The site on this metallo-beta-lactamase domain protein from Bacillota poses a mixed chemical problem. It offers the backbone of a β-strand, a surface of aromatic and aliphatic side chains, and loops bearing polar groups. A binder has to cover the nonpolar surface while replacing the hydrogen bonds that buried polar atoms would otherwise make with water. All structures and binding outcomes here are computed predictions, and none comes from an assay.

Target sequence: MILSLPVTGVFTTNAYFYIDDVTVHGFLLDPGAEANTLLAVIRQKGFIIEKILLTHGHFDHMEAATEISDALSVPICMHEKGRDYAENPRWNLSEGCGLYIKLDDVNYLPDGSEIALEANQAFSLAMHHVPGHTTDSVFYYSAKDNVAFVGDSIFKTASV

Starting binder, a 64-residue minibinder: MKKKYENIKLLMSEDFLKSKENKEVLKKIFKKLKKILEKRFGEDAELAEYYFTKNGIELRFKFV

The predicted pose of the binder on its target:
């Protein structure tokens, strides 16, 4: 099951739940804002989130990640180049908005990493590096469902 | 029978598609997905068509 939720902080972005219908275990992708809303959905639906996955290190895709990670005791994962964004409010653009957001305790993964559920190893995402607007941008590909989670891995233009 | 087509859904926001910069990143994503499909199925693939959806883009690859 895929559940897409718009979340609004400084900007509106999409958070995604990718859930194995058999085990109800899954992944949370790009929790960009509204940690309490996302946690309420997790509780109401009975989802068991194993990992938080980031498509890139801009703050509007990761701002709720620490709060959710702490509440559920689950790791945050991103591409290894994402460290420059996670540790630097200027790079992740939060400083430019008057915020000072950093991520701690991130699992940095190399390109091509396979990320499988512990509850069902056949339910997995492959991480593919597509550097462009950011050097850490990835998409997550499901061969099982023929879906690529691109998210907002590409910077929105200033024209909005 | 040989597989003729494979469809892939790209999930992204509506605003993603409005930028010239995003078009170049989309080309990189299409190239990576082409290679992924060719490795999975052992045949050359070409993007036959794509169309915009509420939640992103749907791609249709043809195996040649």

The binder's first strand pairs with the target's backbone from N146 to G151, and its second helix lies across the target's V130, F139 and Y141. Each mutant is compared with the reference, the best design so far, which at first is the starting binder.

## Mutant 1: N7D

The binder's N7, in the first strand, only grazes the target's N146. The predicted effect of N7D on binding, judged against the reference, is neutral. Aspartate makes the same marginal contact, so the new charge probably has little to interact with. The reference is unchanged.

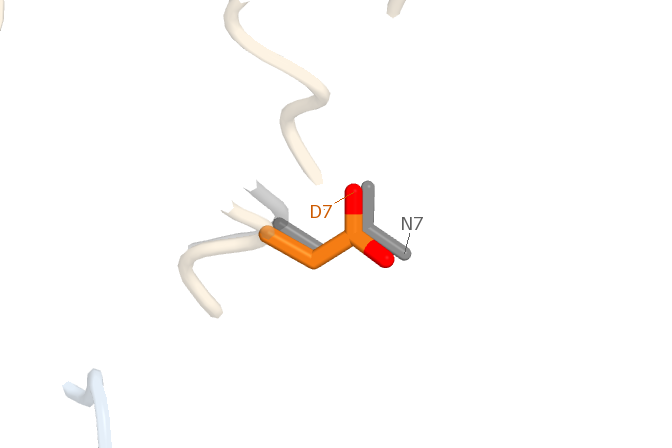
N7D is shown with no target residue near enough to draw, in the close-up colours of gray for the old side chain, orange for the new and blue for any target residues. In every panel, a dashed line is a polar contact in that particular model; a bond that most other predictions lack is treated as absent in the text.

## Mutant 2: L26I

The binder's L26, in the second helix, has no persistent contact with the target. After L26I, the binder is predicted to hold on about as tightly as the reference does. Isoleucine also stays clear of the target, and the helix seems to accept either isomer. L26 stays.

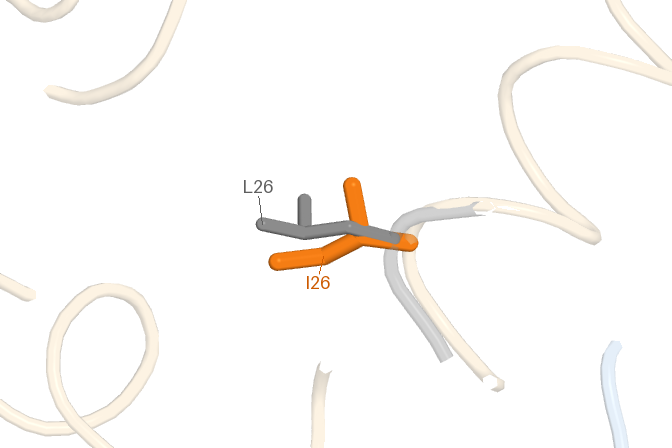
Close-up of L26I, with no target residue close enough to appear.

## Mutant 3: K9E

The binder's K9 forms backbone-to-backbone hydrogen bonds with the target's N146 and A148. In simulations of the complex, K9E binds as favorably as the reference. Glutamate keeps those bonds, and the binder's I8 gains contact with the target's V147. The pairing uses main-chain atoms, which likely explains why reversing the charge matters so little. K9 is retained.

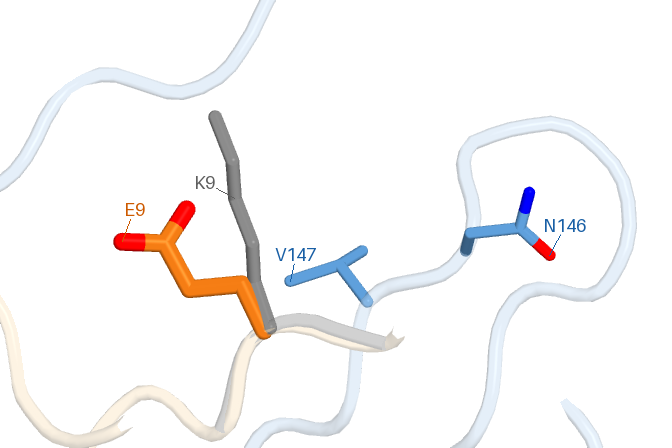
K9E beside the target's N146 and V147.

## Mutant 4: R40F

The binder's R40, in the second helix, hydrogen-bonds to the target's Y141 and N146 and rests against A143. With R40F, predicted recognition of the target is poorer. Phenylalanine finds no lasting contact. Its ring has no hydrogen-bond donor, so the loss of arginine's polar links is the likely cost. The mutation is dropped.

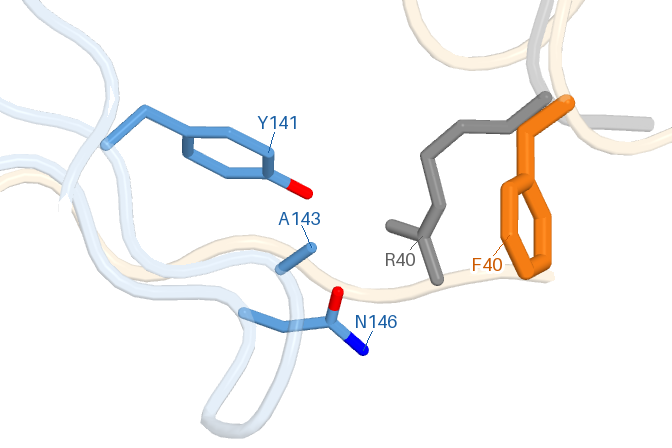
R40F with the target's Y141, A143 and N146.

## Mutant 5: M12Y

The binder's M12, in the loop after the first strand, lies against the target's V150. Modelled engagement of the target wanes with M12Y. Tyrosine still touches V150 and adds backbone-mediated hydrogen bonds to the target's N14 and Y16, while the binder's S13 gains bonds to the target's N14 and D30. These gains do not explain the decline, though the ring may force the loop into a less comfortable shape. M12 stays.

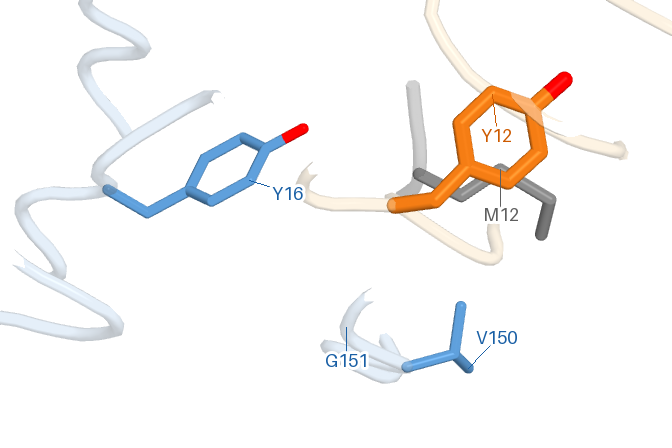
M12Y among the target's Y16, V150 and G151.

## Mutant 6: E6V

The binder's E6, in the first strand, leans on the target's N146 and hydrogen-bonds to it. After E6V, the binder is expected to match the reference in affinity. Valine loses the bond and only brushes N146, and the binder's F16 loses contact with the target's I154. The bond may be worth little because water can substitute for it. The reference stands.

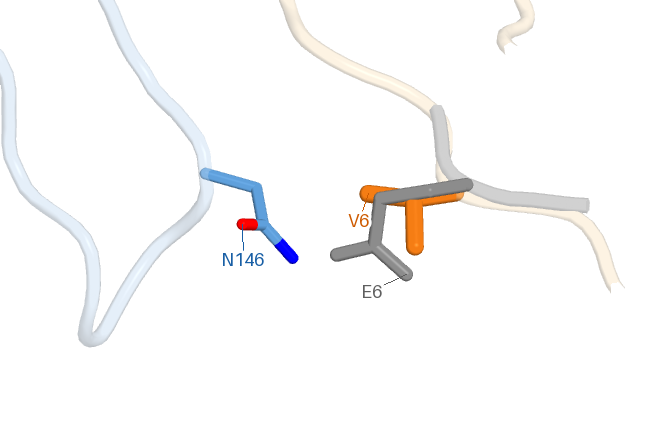
E6V next to the target's N146.

## Mutant 7: L11P

The binder's L11 nestles against the target's I2, Y16, V147 and F149, and its backbone pairs with A148, V150 and G151. The computed effect of L11P on binding is neutral. Proline, which has no amide hydrogen, loses the pairing and the I2 contact, but still touches Y16, V147 and F149 and gains a backbone hydrogen bond to Y16.

Elsewhere, the binder's I8, L10 and F16 gain contacts with the target's V147, A148 and F155, respectively, while the binder's M12 leaves the target's V150. The retained and redistributed nonpolar contacts may offset the lost pairing. L11 is kept.

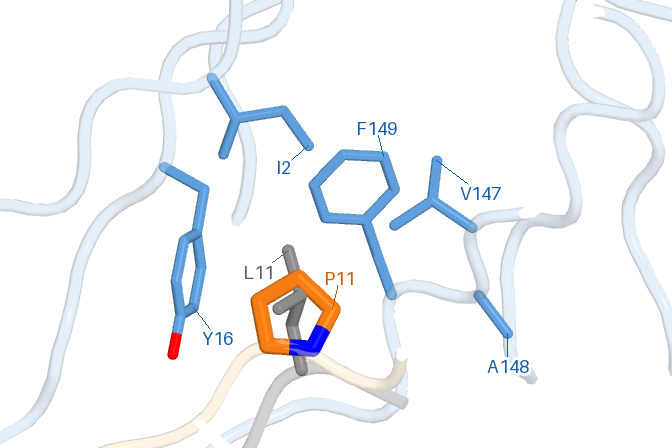
L11P with the target's I2, Y16, V147, A148 and F149.

## Mutant 8: L10F

The binder's L10, in the first strand, lightly touches the target's A148 and V150. After L10F, the binder is predicted to hold on far more loosely than the reference does. Phenylalanine makes fuller contact with both residues, while the binder's F16 loses the target's I154. The ring is probably too large for a space beside the paired strands, so closer contact here may mean crowding. The mutation is discarded.

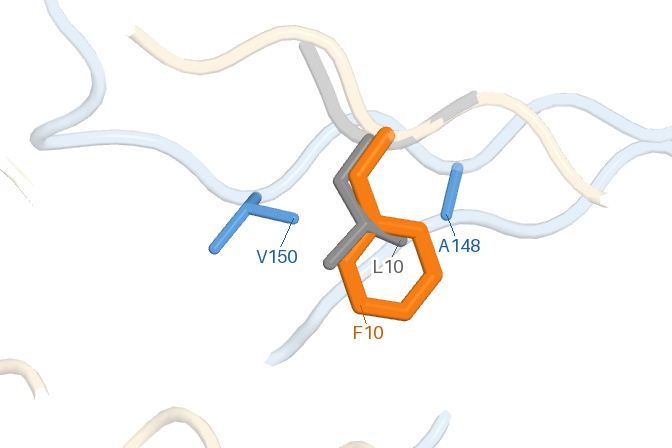
L10F against the target's A148 and V150.

## Mutant 9: N7T

The binder's N7 makes only glancing contact with the target's N146. In simulations, N7T binds as favorably as the reference. Threonine touches N146 just as lightly, and the contact between the binder's F16 and the target's I154 disappears. Together with N7D, this suggests that small polar side chains are interchangeable here. N7 stays.

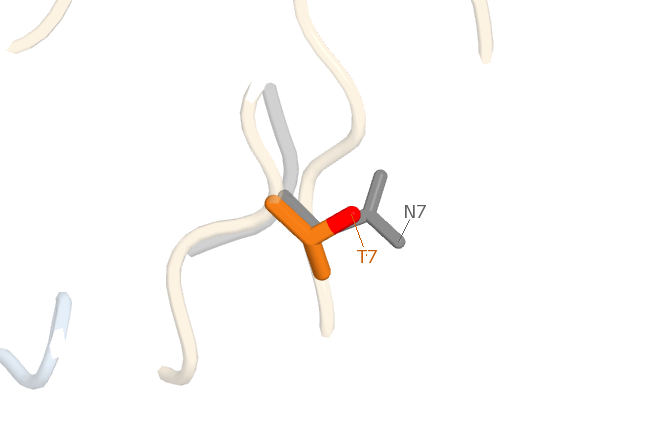
Close-up of N7T, with no target residue within drawing range.

## Mutant 10: V25Y

The binder's V25, in the second helix, contacts the target's I154. With V25Y, predicted recognition of the target is better. Tyrosine keeps I154, extends to the target's V130 and G132, and hydrogen-bonds to the backbone of V130, although the binder's I8 loses the target's Y141. The likely advantage is that the ring covers a loop valine cannot reach, while the hydroxyl satisfies a main-chain polar group there. V25Y becomes the reference.

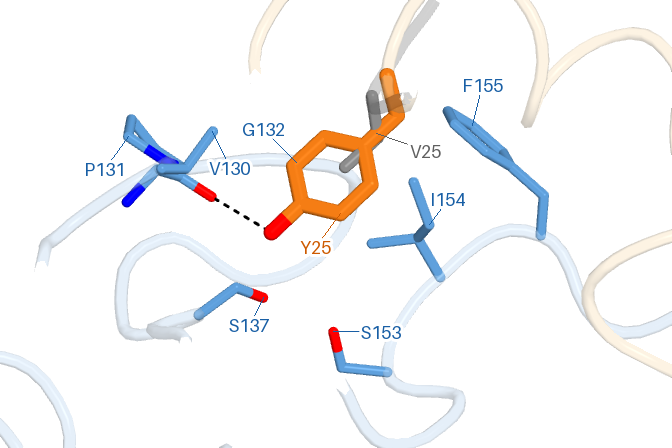
V25Y with the target's V130, P131, G132, S137, S153, I154 and F155.

## Mutant 11: E21T

The binder's E21, in the second helix, skims the target's F155. With E21T, modelled engagement persists at the level of the V25Y reference. Threonine brushes the target's F155 and A158. The binder's M12 and S13 gain backbone-mediated hydrogen bonds to the target's Y16 and D152, respectively, and Y25 meets the target's P131. These additions bring no clear benefit, and position 21 itself appears peripheral. E21 is retained.

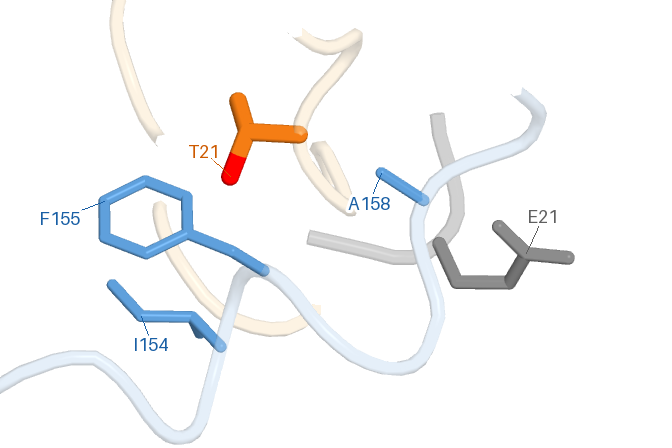
E21T near the target's I154, F155 and A158, with the old binder laid onto the new pose.

## Mutant 12: K32R

In the current reference, the binder's K32 lies along the target's H128 and F139. After K32R, the expected affinity is on a par with the reference. Arginine keeps both contacts and adds the target's V130, a salt bridge to D111, and hydrogen bonds to H128 and the H129 backbone. The binder's D15 also meets the target's F155. The cost of pulling charged groups from water and ordering a long side chain may cancel these gains. K32 stays.

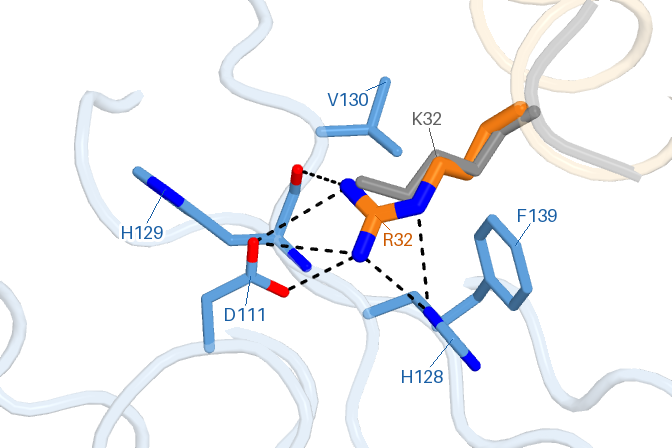
K32R with the target's D111, H128, H129, V130 and F139.

## Mutant 13: L10V

The binder's L10 now rests against the target's V150. The predicted effect of L10V on binding is an improvement. Valine only grazes the target's A148 and V150, but other binder residues draw in: N7 gains a backbone hydrogen bond to the target's N146, K9 contacts V147, and L33 contacts A148. The binder's R40 loses a bond to the target's A143 backbone.

Read with L10F, this suggests that a smaller side chain lets the surrounding strand and helix settle onto the target. Valine's β-branching also suits a strand. The reference now carries V25Y+L10V.

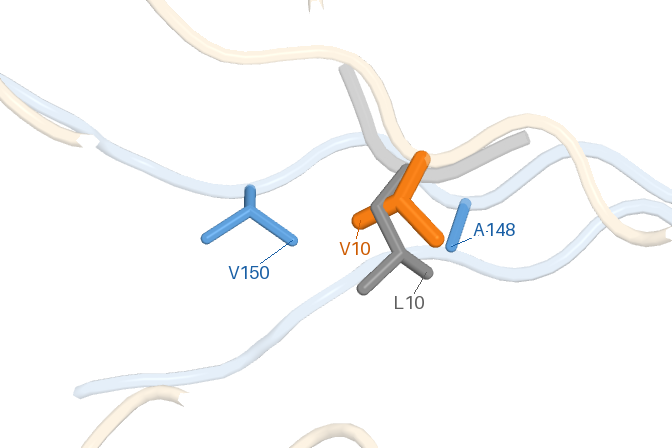
L10V beside the target's A148 and V150.

## Mutant 14: S19N

The binder's S19, in the loop between the helices, has a faint contact with the target's F155. After S19N, the binder is predicted to hold on about as tightly as the reference does. Asparagine is similarly marginal, and the binder's I8 regains the target's Y141. Either polar residue probably remains largely in water. The mutation is not carried forward.

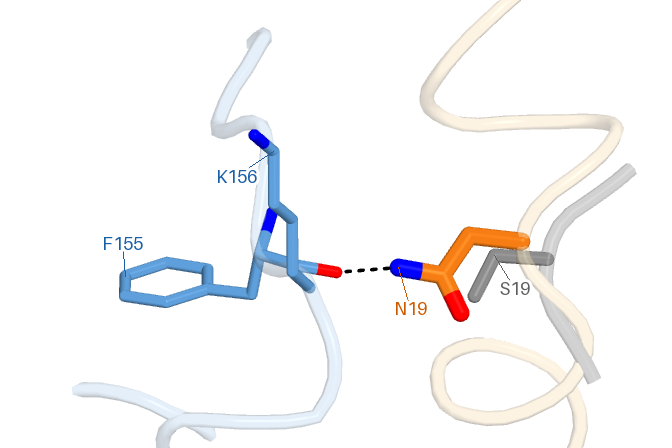
S19N near the target's F155 and K156.

## Mutant 15: E49K

The binder's E49, in the second strand, makes no sustained contact with the target. In simulations, E49K binds as favorably as the reference. Lysine finds no partner either, so the charge reversal is probably too remote to matter. E49 stays.

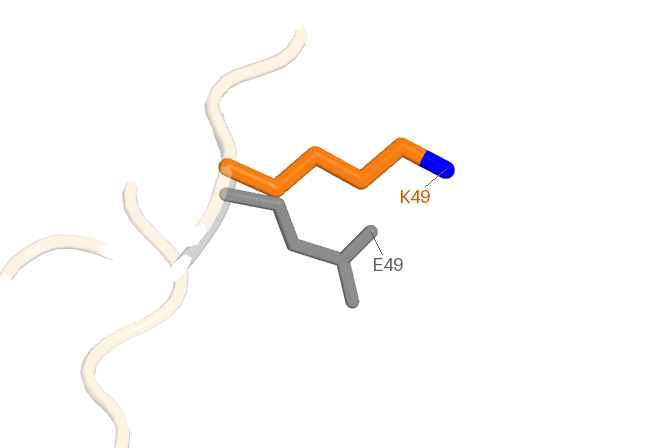
Close-up of E49K, with no target residue near enough to show.

## Mutant 16: R40V

In this reference, the binder's R40 hydrogen-bonds to the target's Y141 and touches A143. With R40V, predicted recognition is poorer. Valine has no stable contact, and new contacts from the binder's I8 and L33 to the target's Y141, and from V10 to the target's V150, do not make up for it. Both a large and a small nonpolar replacement fall short, which points to a need for reach and hydrogen bonding. R40 is kept.

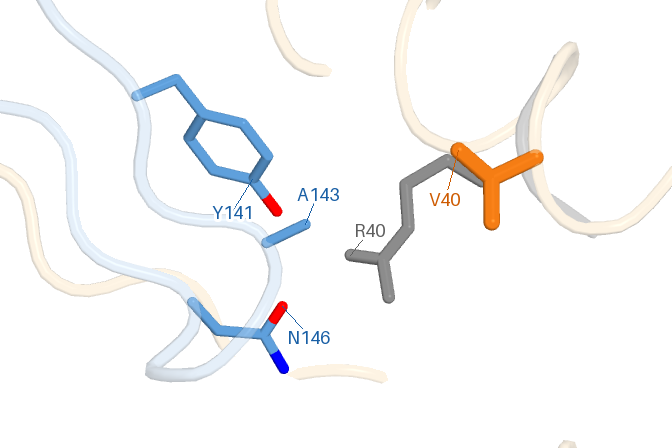
R40V with the target's Y141, A143 and N146.

## Mutant 17: I8F

The binder's I8, in the first strand, sits against the target's N146. Modelled engagement wanes sharply with I8F. Phenylalanine touches the target's Y141 as well as N146, and the binder's R40 regains its bond to the target's A143 backbone, but the binder's N7 loses its backbone bond to N146. The ring may wedge this end of the strand out of place, although the contacts alone do not account for so large a drop. I8 stays.

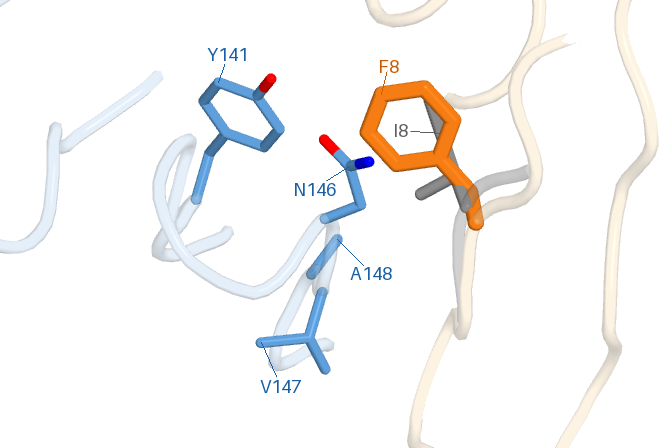
I8F with the target's Y141, N146, V147 and A148.

## Mutant 18: E6V

In the V25Y+L10V reference, the binder's E6 still hydrogen-bonds to the target's N146. After E6V, the binder is expected to show parity in affinity with the reference. Valine only skims N146, and the binder's N7 also loses its backbone bond there. Meanwhile the binder's I8 and L33 gain the target's Y141, and R40 bonds to the target's A143 backbone. The glutamate's bond appears dispensable in both backgrounds. The reference is unchanged.

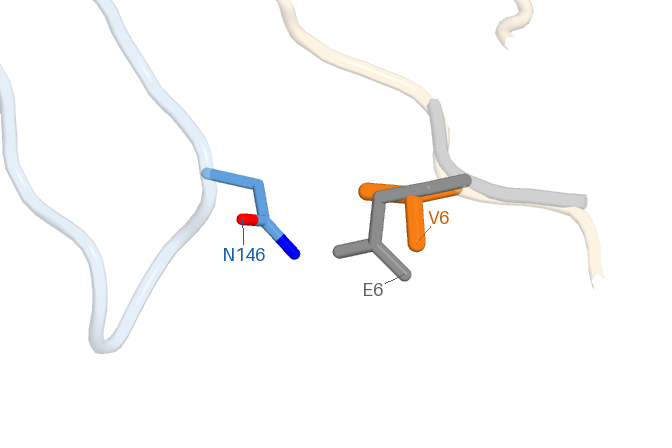
E6V alongside the target's N146.

## What the predictions favor

The best design overall is V25Y+L10V. It is predicted to bind far better than the starting binder, and its interface is modelled with confidence.

Final sequence: MKKKYENIKVLMSEDFLKSKENKEYLKKIFKKLKKILEKRFGEDAELAEYYFTKNGIELRFKFV

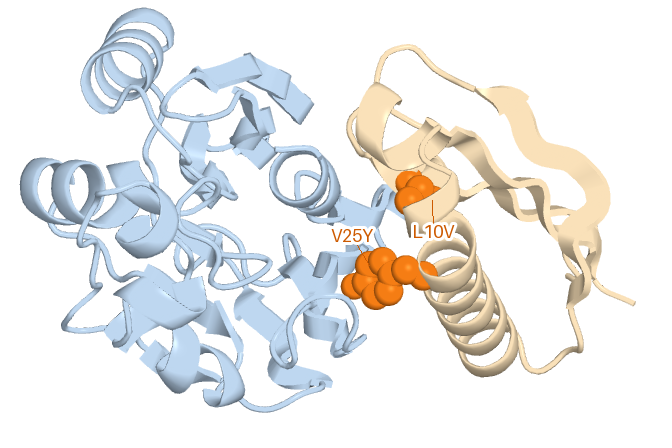
The whole final complex, with the target in pale blue, the binder in pale orange and the side chains that differ from the start as orange spheres.

The modelled interface rests on a strand and a helix. In the strand, the binder's K9 and L11 pair through their backbones with the target's N146, A148 and V150, and L11 covers the target's I2, Y16, V147 and F149, though proline is tolerated in its place. The predictions favor compact, branched side chains nearby: valine at binder position 10 and isoleucine at 8.

On the helix, they favor tyrosine at binder position 25, with its ring against the target's V130 and G132 and a hydrogen bond to the V130 backbone. At 40 they favor arginine, a long donor able to reach the target's Y141. Between these, the binder's I29, L33 and I36 cover the nonpolar surface around the target's F139, although no mutant tests them. Lysine and arginine serve about equally at 32, and binder positions 6, 7, 9, 19, 21, 26 and 49 accept the substitutions tried.

The predictions argue against phenylalanine at binder positions 8 and 10, tyrosine at 12, and nonpolar replacements for R40. Extra contacts alone are a poor guide on this target: aromatic bulk is favored where the helix faces the V130–G132 loop, and disfavored at the positions tried along the paired strand.